# Shaping an antibody against a helix-turn-helix domain

A lone cysteine, set between a leucine and a proline near the end of the chain, distinguishes the site studied here on a helix-turn-helix domain protein from Aeoliella mucimassa. Every structure and binding effect below is predicted by computation rather than measured.

Target: MTVPVSRRLLLSREEAAKQLGIGIRTLDAHIKLGNIAHVPMGRLIKLHPQELQRVADEGLPILCPSR

Starting antibody Fv: VH: QVQLKESGPGLVAPSQSLSITCTVSGFSDDDQFDSWIRQPPGKGLEWLGVIYDARNKDYNSAFLSRLSISKDNSKSQVFLKMNSLQTDDTAIYYCVRVETVEFLVWGAGTTVTVSS VL: DVLMTQTPLSLPVSLGDQASISCRSSQSVVNSKGNNYLEWYLQKPGQSPQLLIYKASNRFSGVPDRFSGSGSGTDFTLKINRVEAEDLGLYYCFQPLKRPATFGGGTKLEIK

Numbering is sequential along each chain. Antibody residues are marked heavy or light, and unmarked residues belong to the target. Each mutant is compared with its parent, the best design so far. The starting antibody has no reliably modelled pose.

## 1. Light S32H and L97N

The binder with light S32H and L97N is predicted to be weaker than the parent. These replacements lie in CDR-L1 and CDR-L3. Neither antibody settles into a credible pose, so contacts cannot explain the difference, and the starting design stays.

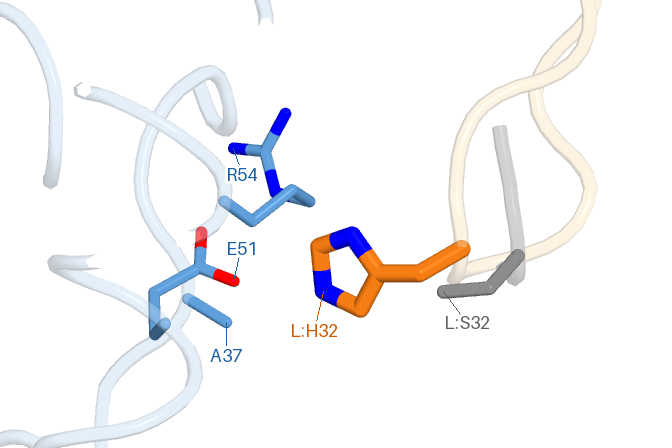
Light S32H near Ala37, Glu51 and Arg54, with the parent laid onto the mutant's pose (old side chain gray, new one orange, target residues blue). Only one of the repeated predictions is pictured each time, with dashes for its possible hydrogen bonds; the text follows the consensus of the predictions, so the two can differ.

## 2. Light N31T

Light N31T is predicted to outperform the parent. A defined pose emerges, with light Thr31 of CDR-L1 resting against Glu58. The short, branched threonine may fit this helix surface better than asparagine, although there is no earlier pose to compare. This mutant becomes the parent.

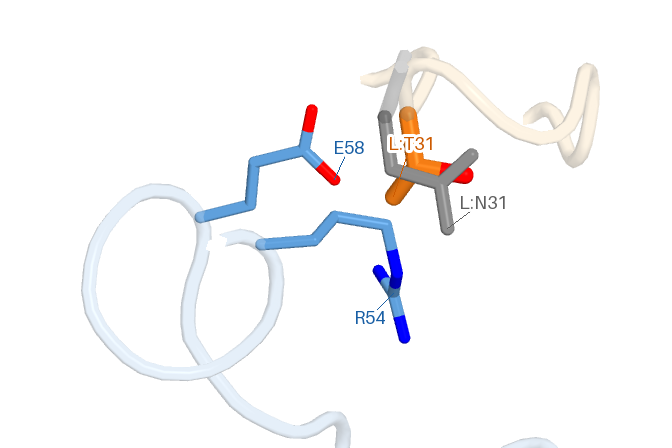
Light N31T with Arg54 and Glu58.

## 3. Heavy S35R and light T31G

Heavy S35R with light T31G gives a far looser predicted complex. In the parent, heavy Ser35 of CDR-H1 touches Leu63 and light Thr31 touches Glu58; the mutant has no dependable pose. A long, charged arginine could crowd the leucine, while glycine removes the side chain beside Glu58. Either may be responsible, and both are dropped.

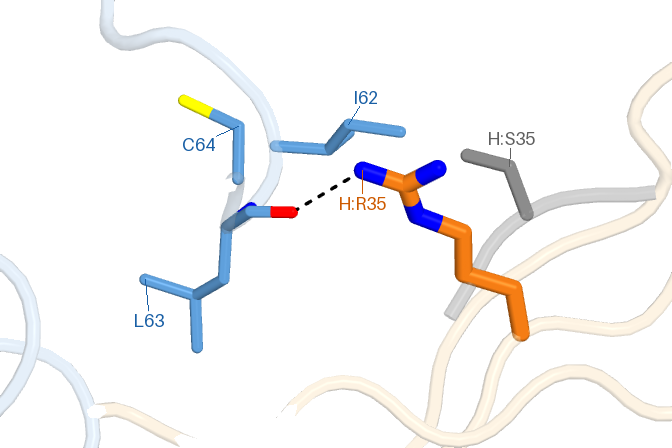
Heavy S35R with Ile62, Leu63 and Cys64.

## 4. Light S32N

Under light S32N, predicted binding is worse. Light Ser32 hydrogen-bonds to Glu58 through both backbone and side chain, but with asparagine the pose becomes uncertain. Asparagine can also donate hydrogen bonds, so the site appears to need serine's small size and geometry as well as polarity. Serine stays.

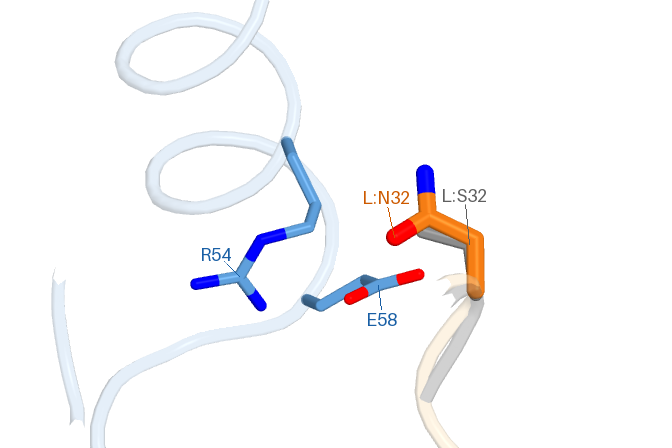
Light S32N with Arg54 and Glu58.

## 5. Heavy Y52F and light P96T

Placed in the parent, heavy Y52F and light P96T seem unfavorable to predicted binding. Without its hydroxyl, heavy residue 52 in CDR-H2 loses a hydrogen bond to the Arg25 backbone, and it also leaves Thr26. Light Thr96 in CDR-L3 keeps proline's backbone bond to Ile62 but no longer packs against Leu63. Heavy Val96 and Val98 lose Leu63 too. Either the missing hydroxyl or the loosened packing could explain the result, and neither replacement is kept.

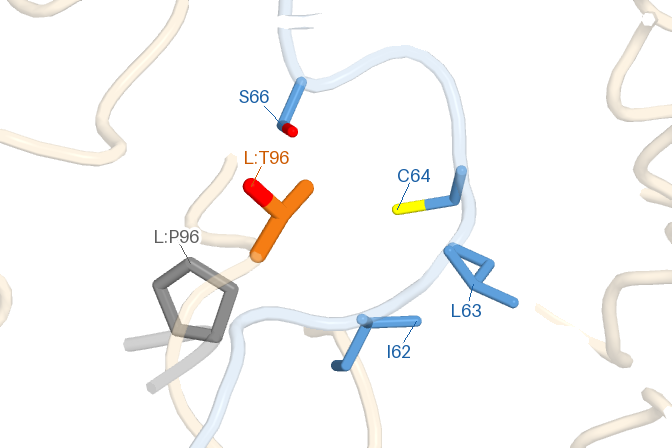
Light P96T with Ile62, Leu63, Cys64 and Ser66.

## 6. Heavy V98A and L104F

The binder with heavy V98A and L104F is predicted to be comparable to the parent. These CDR-H3 positions originally pack against Leu63 and Pro65, respectively, and their replacements only graze that stretch. Among other shifts, heavy Phe33 loses His30 and Leu33, while light Asn35 and Tyr37 gain hydrogen bonds. Gains may offset losses, and the parent stays.

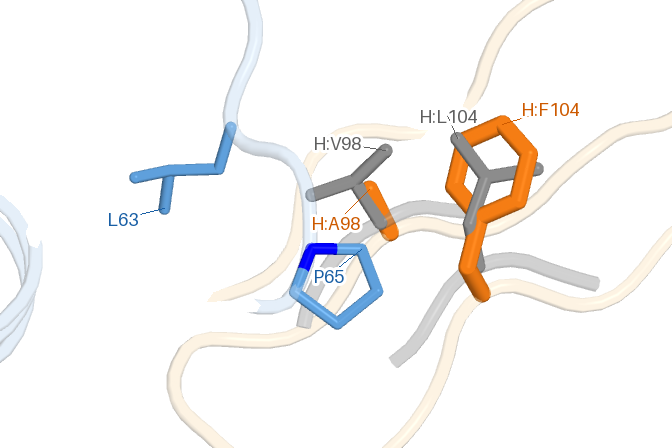
Heavy V98A and L104F with Leu63 and Pro65, the parent laid onto the mutant's pose.

## 7. Heavy N56S and E102N

Together, heavy N56S and E102N are predicted to outperform the parent. In CDR-H2, heavy Ser56 still packs against Thr26 but trades asparagine's hydrogen bond with that residue for one to the Gly23 backbone. In CDR-H3, heavy Asn102 removes a negative charge and brushes Arg67 as well as Pro65 and Ser66. Light Lys98 also gains a bond to the Glu58 backbone. The credit cannot be divided, and both replacements carry forward.

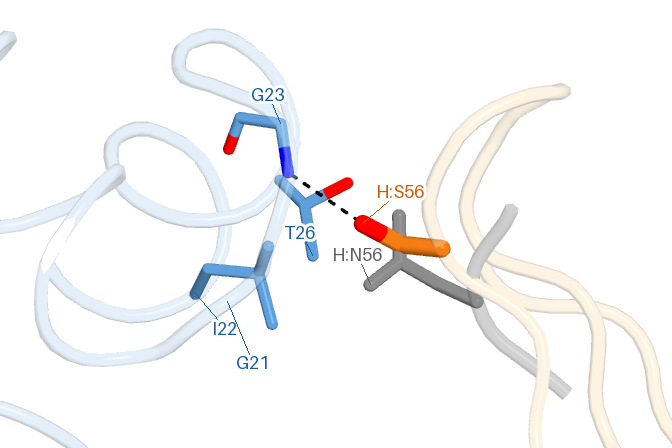
Heavy N56S with Gly21, Ile22, Gly23 and Thr26.

## 8. Light S32I

Light S32I makes the predicted complex far looser. Isoleucine cannot supply serine's side-chain hydrogen bond to Glu58, and no trustworthy pose remains. Nonpolar bulk beside a carboxylate is probably costly, which fits the preference for a small donor suggested by asparagine. The parent is retained.

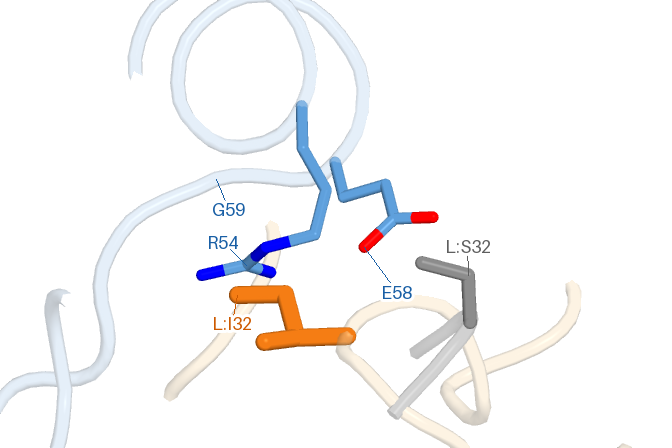
Light S32I laid onto the parent's pose, with Arg54, Glu58 and Gly59.

## 9. Heavy S56D

Under heavy S56D, predicted binding is better. Aspartate keeps serine's contacts with the Gly23 backbone and Thr26, adds a hydrogen bond to Thr26, and packs against Ile22. It thus combines the bonds that asparagine and serine make separately. A carboxylate plausibly suits this spot near the start of a helix, where backbone NH groups are often exposed. This mutant becomes the parent.

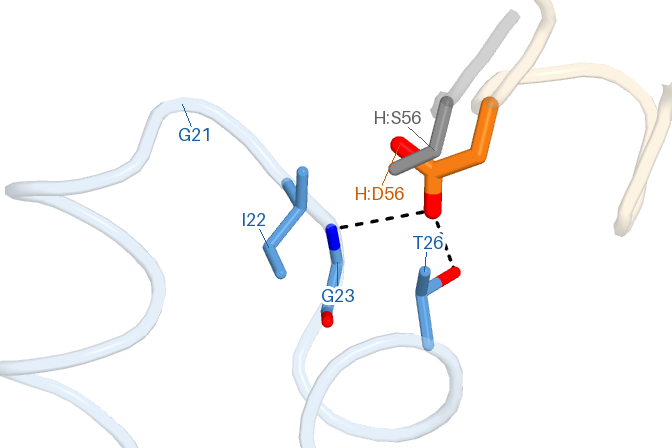
Heavy S56D with Gly21, Ile22, Gly23 and Thr26.

## 10. Light K33I

Light K33I appears unfavorable to predicted binding when placed in the parent. Light Lys33 in CDR-L1 forms a salt bridge with Glu51 while lying against the similarly charged Arg54. Isoleucine keeps the packing and removes the repulsion, but forfeits the bridge. That bridge seems worth more than this relief and the new bonds nearby to Gly34 and Asn35. Lysine stays.

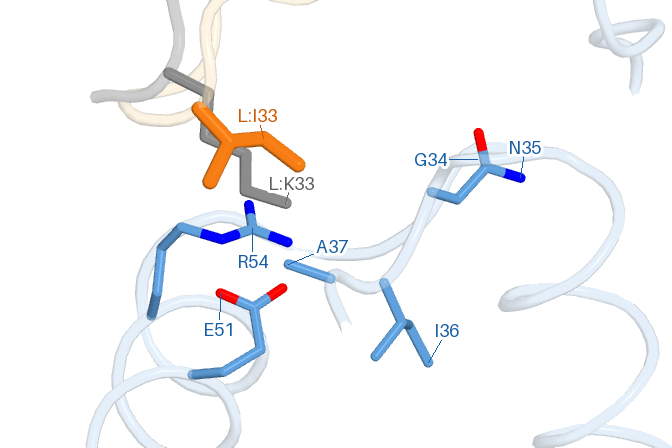
Light K33I with Gly34, Asn35, Ile36, Ala37, Glu51 and Arg54.

## 11. Light L97H

The binder with light L97H is predicted to be weaker than the parent. Light Leu97 in CDR-L3 lies across Gly59, Leu60 and Pro61. Histidine still touches the last two and bonds to the Glu58 and Gly59 backbones, but light Thr31 loses its contact with Glu58. The added hydrogen bonds apparently do not repay burying a polar ring and disturbing a neighbor, so leucine stays.

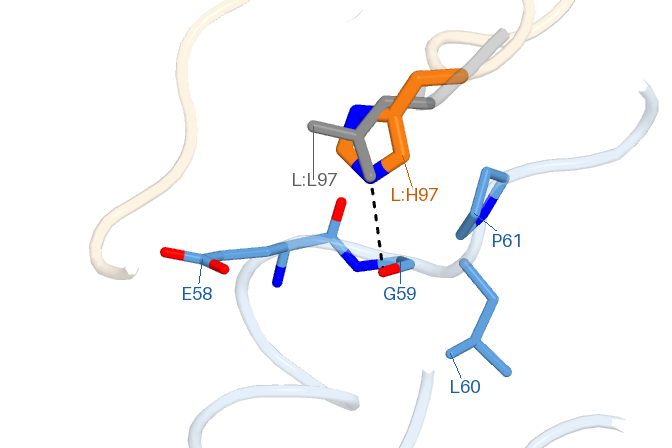
Light L97H with Glu58, Gly59, Leu60 and Pro61.

## 12. Heavy V101N and F103K

The pair heavy V101N and F103K is predicted to outperform the parent. Neither CDR-H3 position touches the target consistently, before or after. Elsewhere, the salt bridge to Lys32 passes from heavy Asp31 to heavy Asp30. The contacts offer no clear explanation, though polar side chains might favor a useful loop shape. Both replacements carry forward.

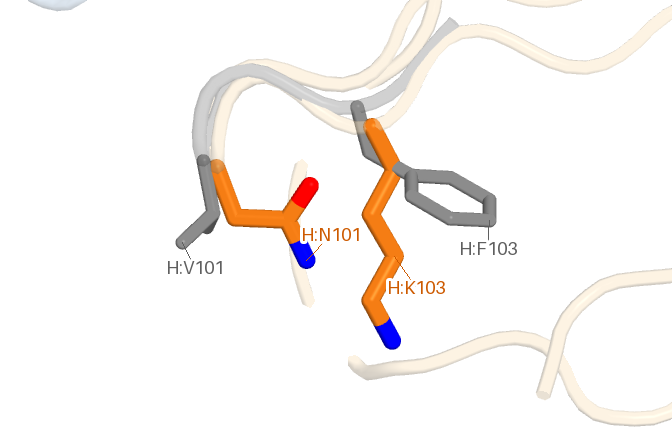
Heavy V101N and F103K, with no target residue close enough to be drawn.

## 13. Heavy D31T

Heavy D31T loosens the predicted complex. Heavy Asp31 in CDR-H1 forms a salt bridge with Arg25, whereas threonine merely packs against Ala29. Heavy Asp30 gains a backbone hydrogen bond to Arg25 but loses its bridge to Lys32. This basic helix face probably favors keeping both acids, and the parent stays.

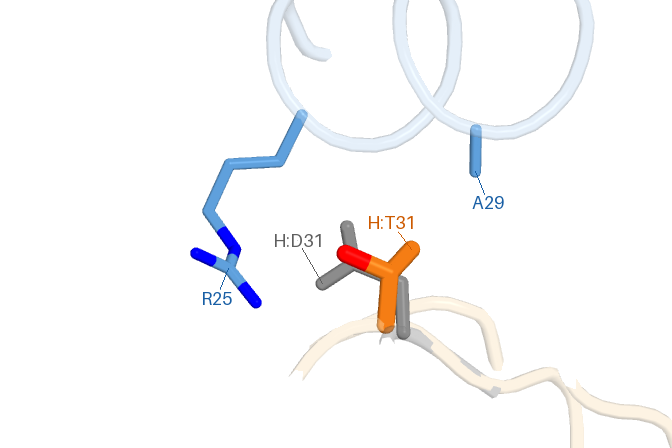
Heavy D31T with Arg25 and Ala29.

## 14. Light Y37F

Under light Y37F, predicted binding is essentially unaffected. Either ring at this CDR-L1 position packs against Pro61 and Cys64, suggesting that the hydroxyl contributes little. Minor packing shifts occur around Ile62, Leu63 and Cys64. With no clear gain, tyrosine stays.

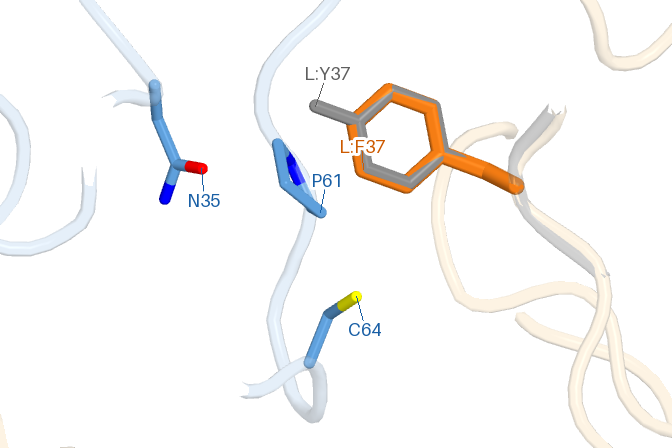
Light Y37F with Asn35, Pro61 and Cys64.

## 15. Heavy L104Q

In the parent's setting, heavy L104Q seems unfavorable to predicted binding. Heavy Leu104 packs against Leu63 and Pro65; glutamine exchanges this for a hydrogen bond to the Leu63 backbone. These nonpolar residues probably prefer a hydrophobic partner, consistent with phenylalanine being tolerated alongside heavy V98A. Leucine stays.

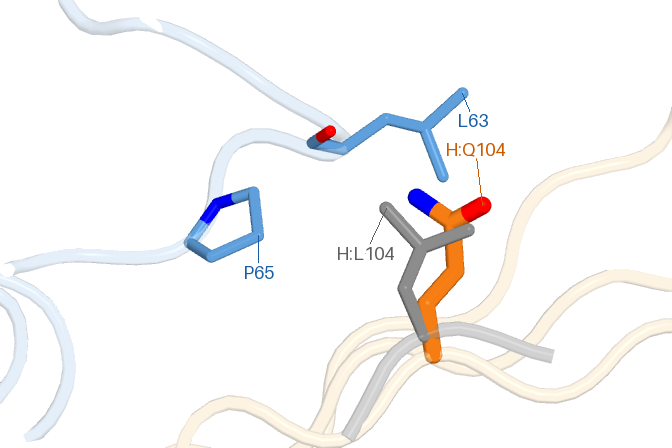
Heavy L104Q with Leu63 and Pro65.

## 16. Light Y54W and R99W

The binder with light Y54W and R99W is predicted to be far weaker than the parent. At light framework position 54, tryptophan still packs against Pro65 and Arg67 and adds Ser66, but loses tyrosine's hydrogen bond to the Arg67 backbone. In CDR-L3, light Arg99 bonds to the Leu60 backbone, whereas tryptophan makes no lasting contact. Packing at Ile62 and Leu63 also thins. Lost bonds and added bulk may both contribute, and neither replacement is kept.

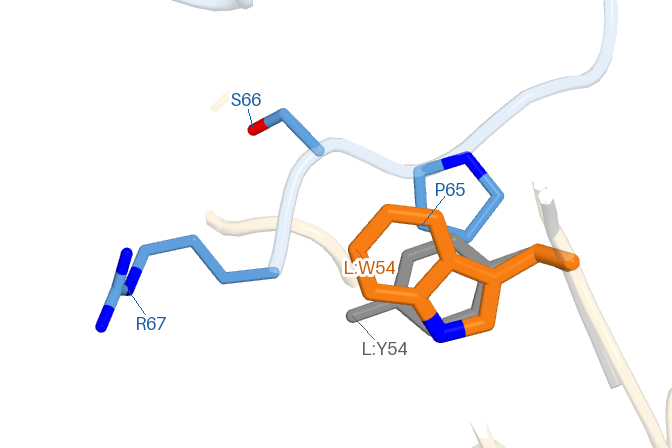
Light Y54W with Pro65, Ser66 and Arg67.

## What this target wants from a binder

The best design is mutant 12, carrying light N31T and heavy N56D, V101N, E102N and F103K. It has a confidently modelled interface and is predicted to bind far better than the start.

Final antibody Fv: VH: QVQLKESGPGLVAPSQSLSITCTVSGFSDDDQFDSWIRQPPGKGLEWLGVIYDARDKDYNSAFLSRLSISKDNSKSQVFLKMNSLQTDDTAIYYCVRVETNNKLVWGAGTTVTVSS VL: DVLMTQTPLSLPVSLGDQASISCRSSQSVVTSKGNNYLEWYLQKPGQSPQLLIYKASNRFSGVPDRFSGSGSGTDFTLKINRVEAEDLGLYYCFQPLKRPATFGGGTKLEIK

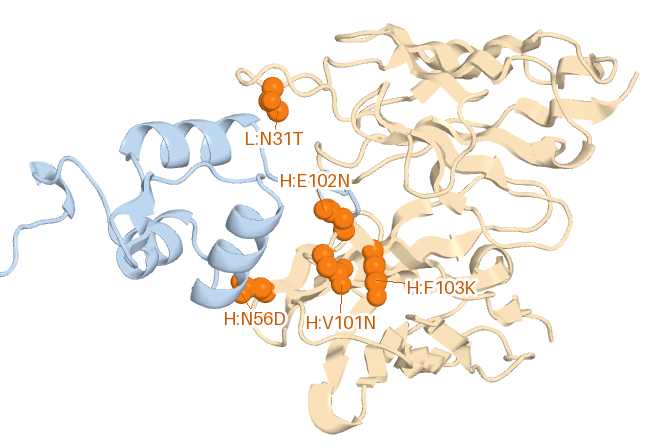
The whole final complex, with the target pale blue, the antibody pale orange and side chains that differ from the start as orange spheres.

Along the target's tail, the predictions favor nonpolar packing supported by backbone hydrogen bonds. Light Leu97 covers Gly59 to Pro61, and an aromatic ring at light 37 meets Pro61 and Cys64. Heavy Trp47 and Val50 pack against Ile62, while heavy Val96, Val98 and Leu104 and light Phe94 surround Leu63. Light Arg99, Pro96 and Tyr54 and heavy Asn102 bond to the tail's backbone.

On the helices, the predictions favor well-placed polar groups. Heavy Asp30 and Asp31 pair with Lys32 and Arg25, and heavy Asp56 bridges Gly23 and Thr26, with heavy Phe33 and Tyr52 packing nearby. Light Thr31 and Ser32 offer small side chains to Glu58, and light Lys33 pairs with Glu51.

The predictions argue against enlarging light Ser32, neutralizing heavy Asp31 or light Lys33, and trading the leucines at light 97 and heavy 104 for polar residues, even ones that add hydrogen bonds.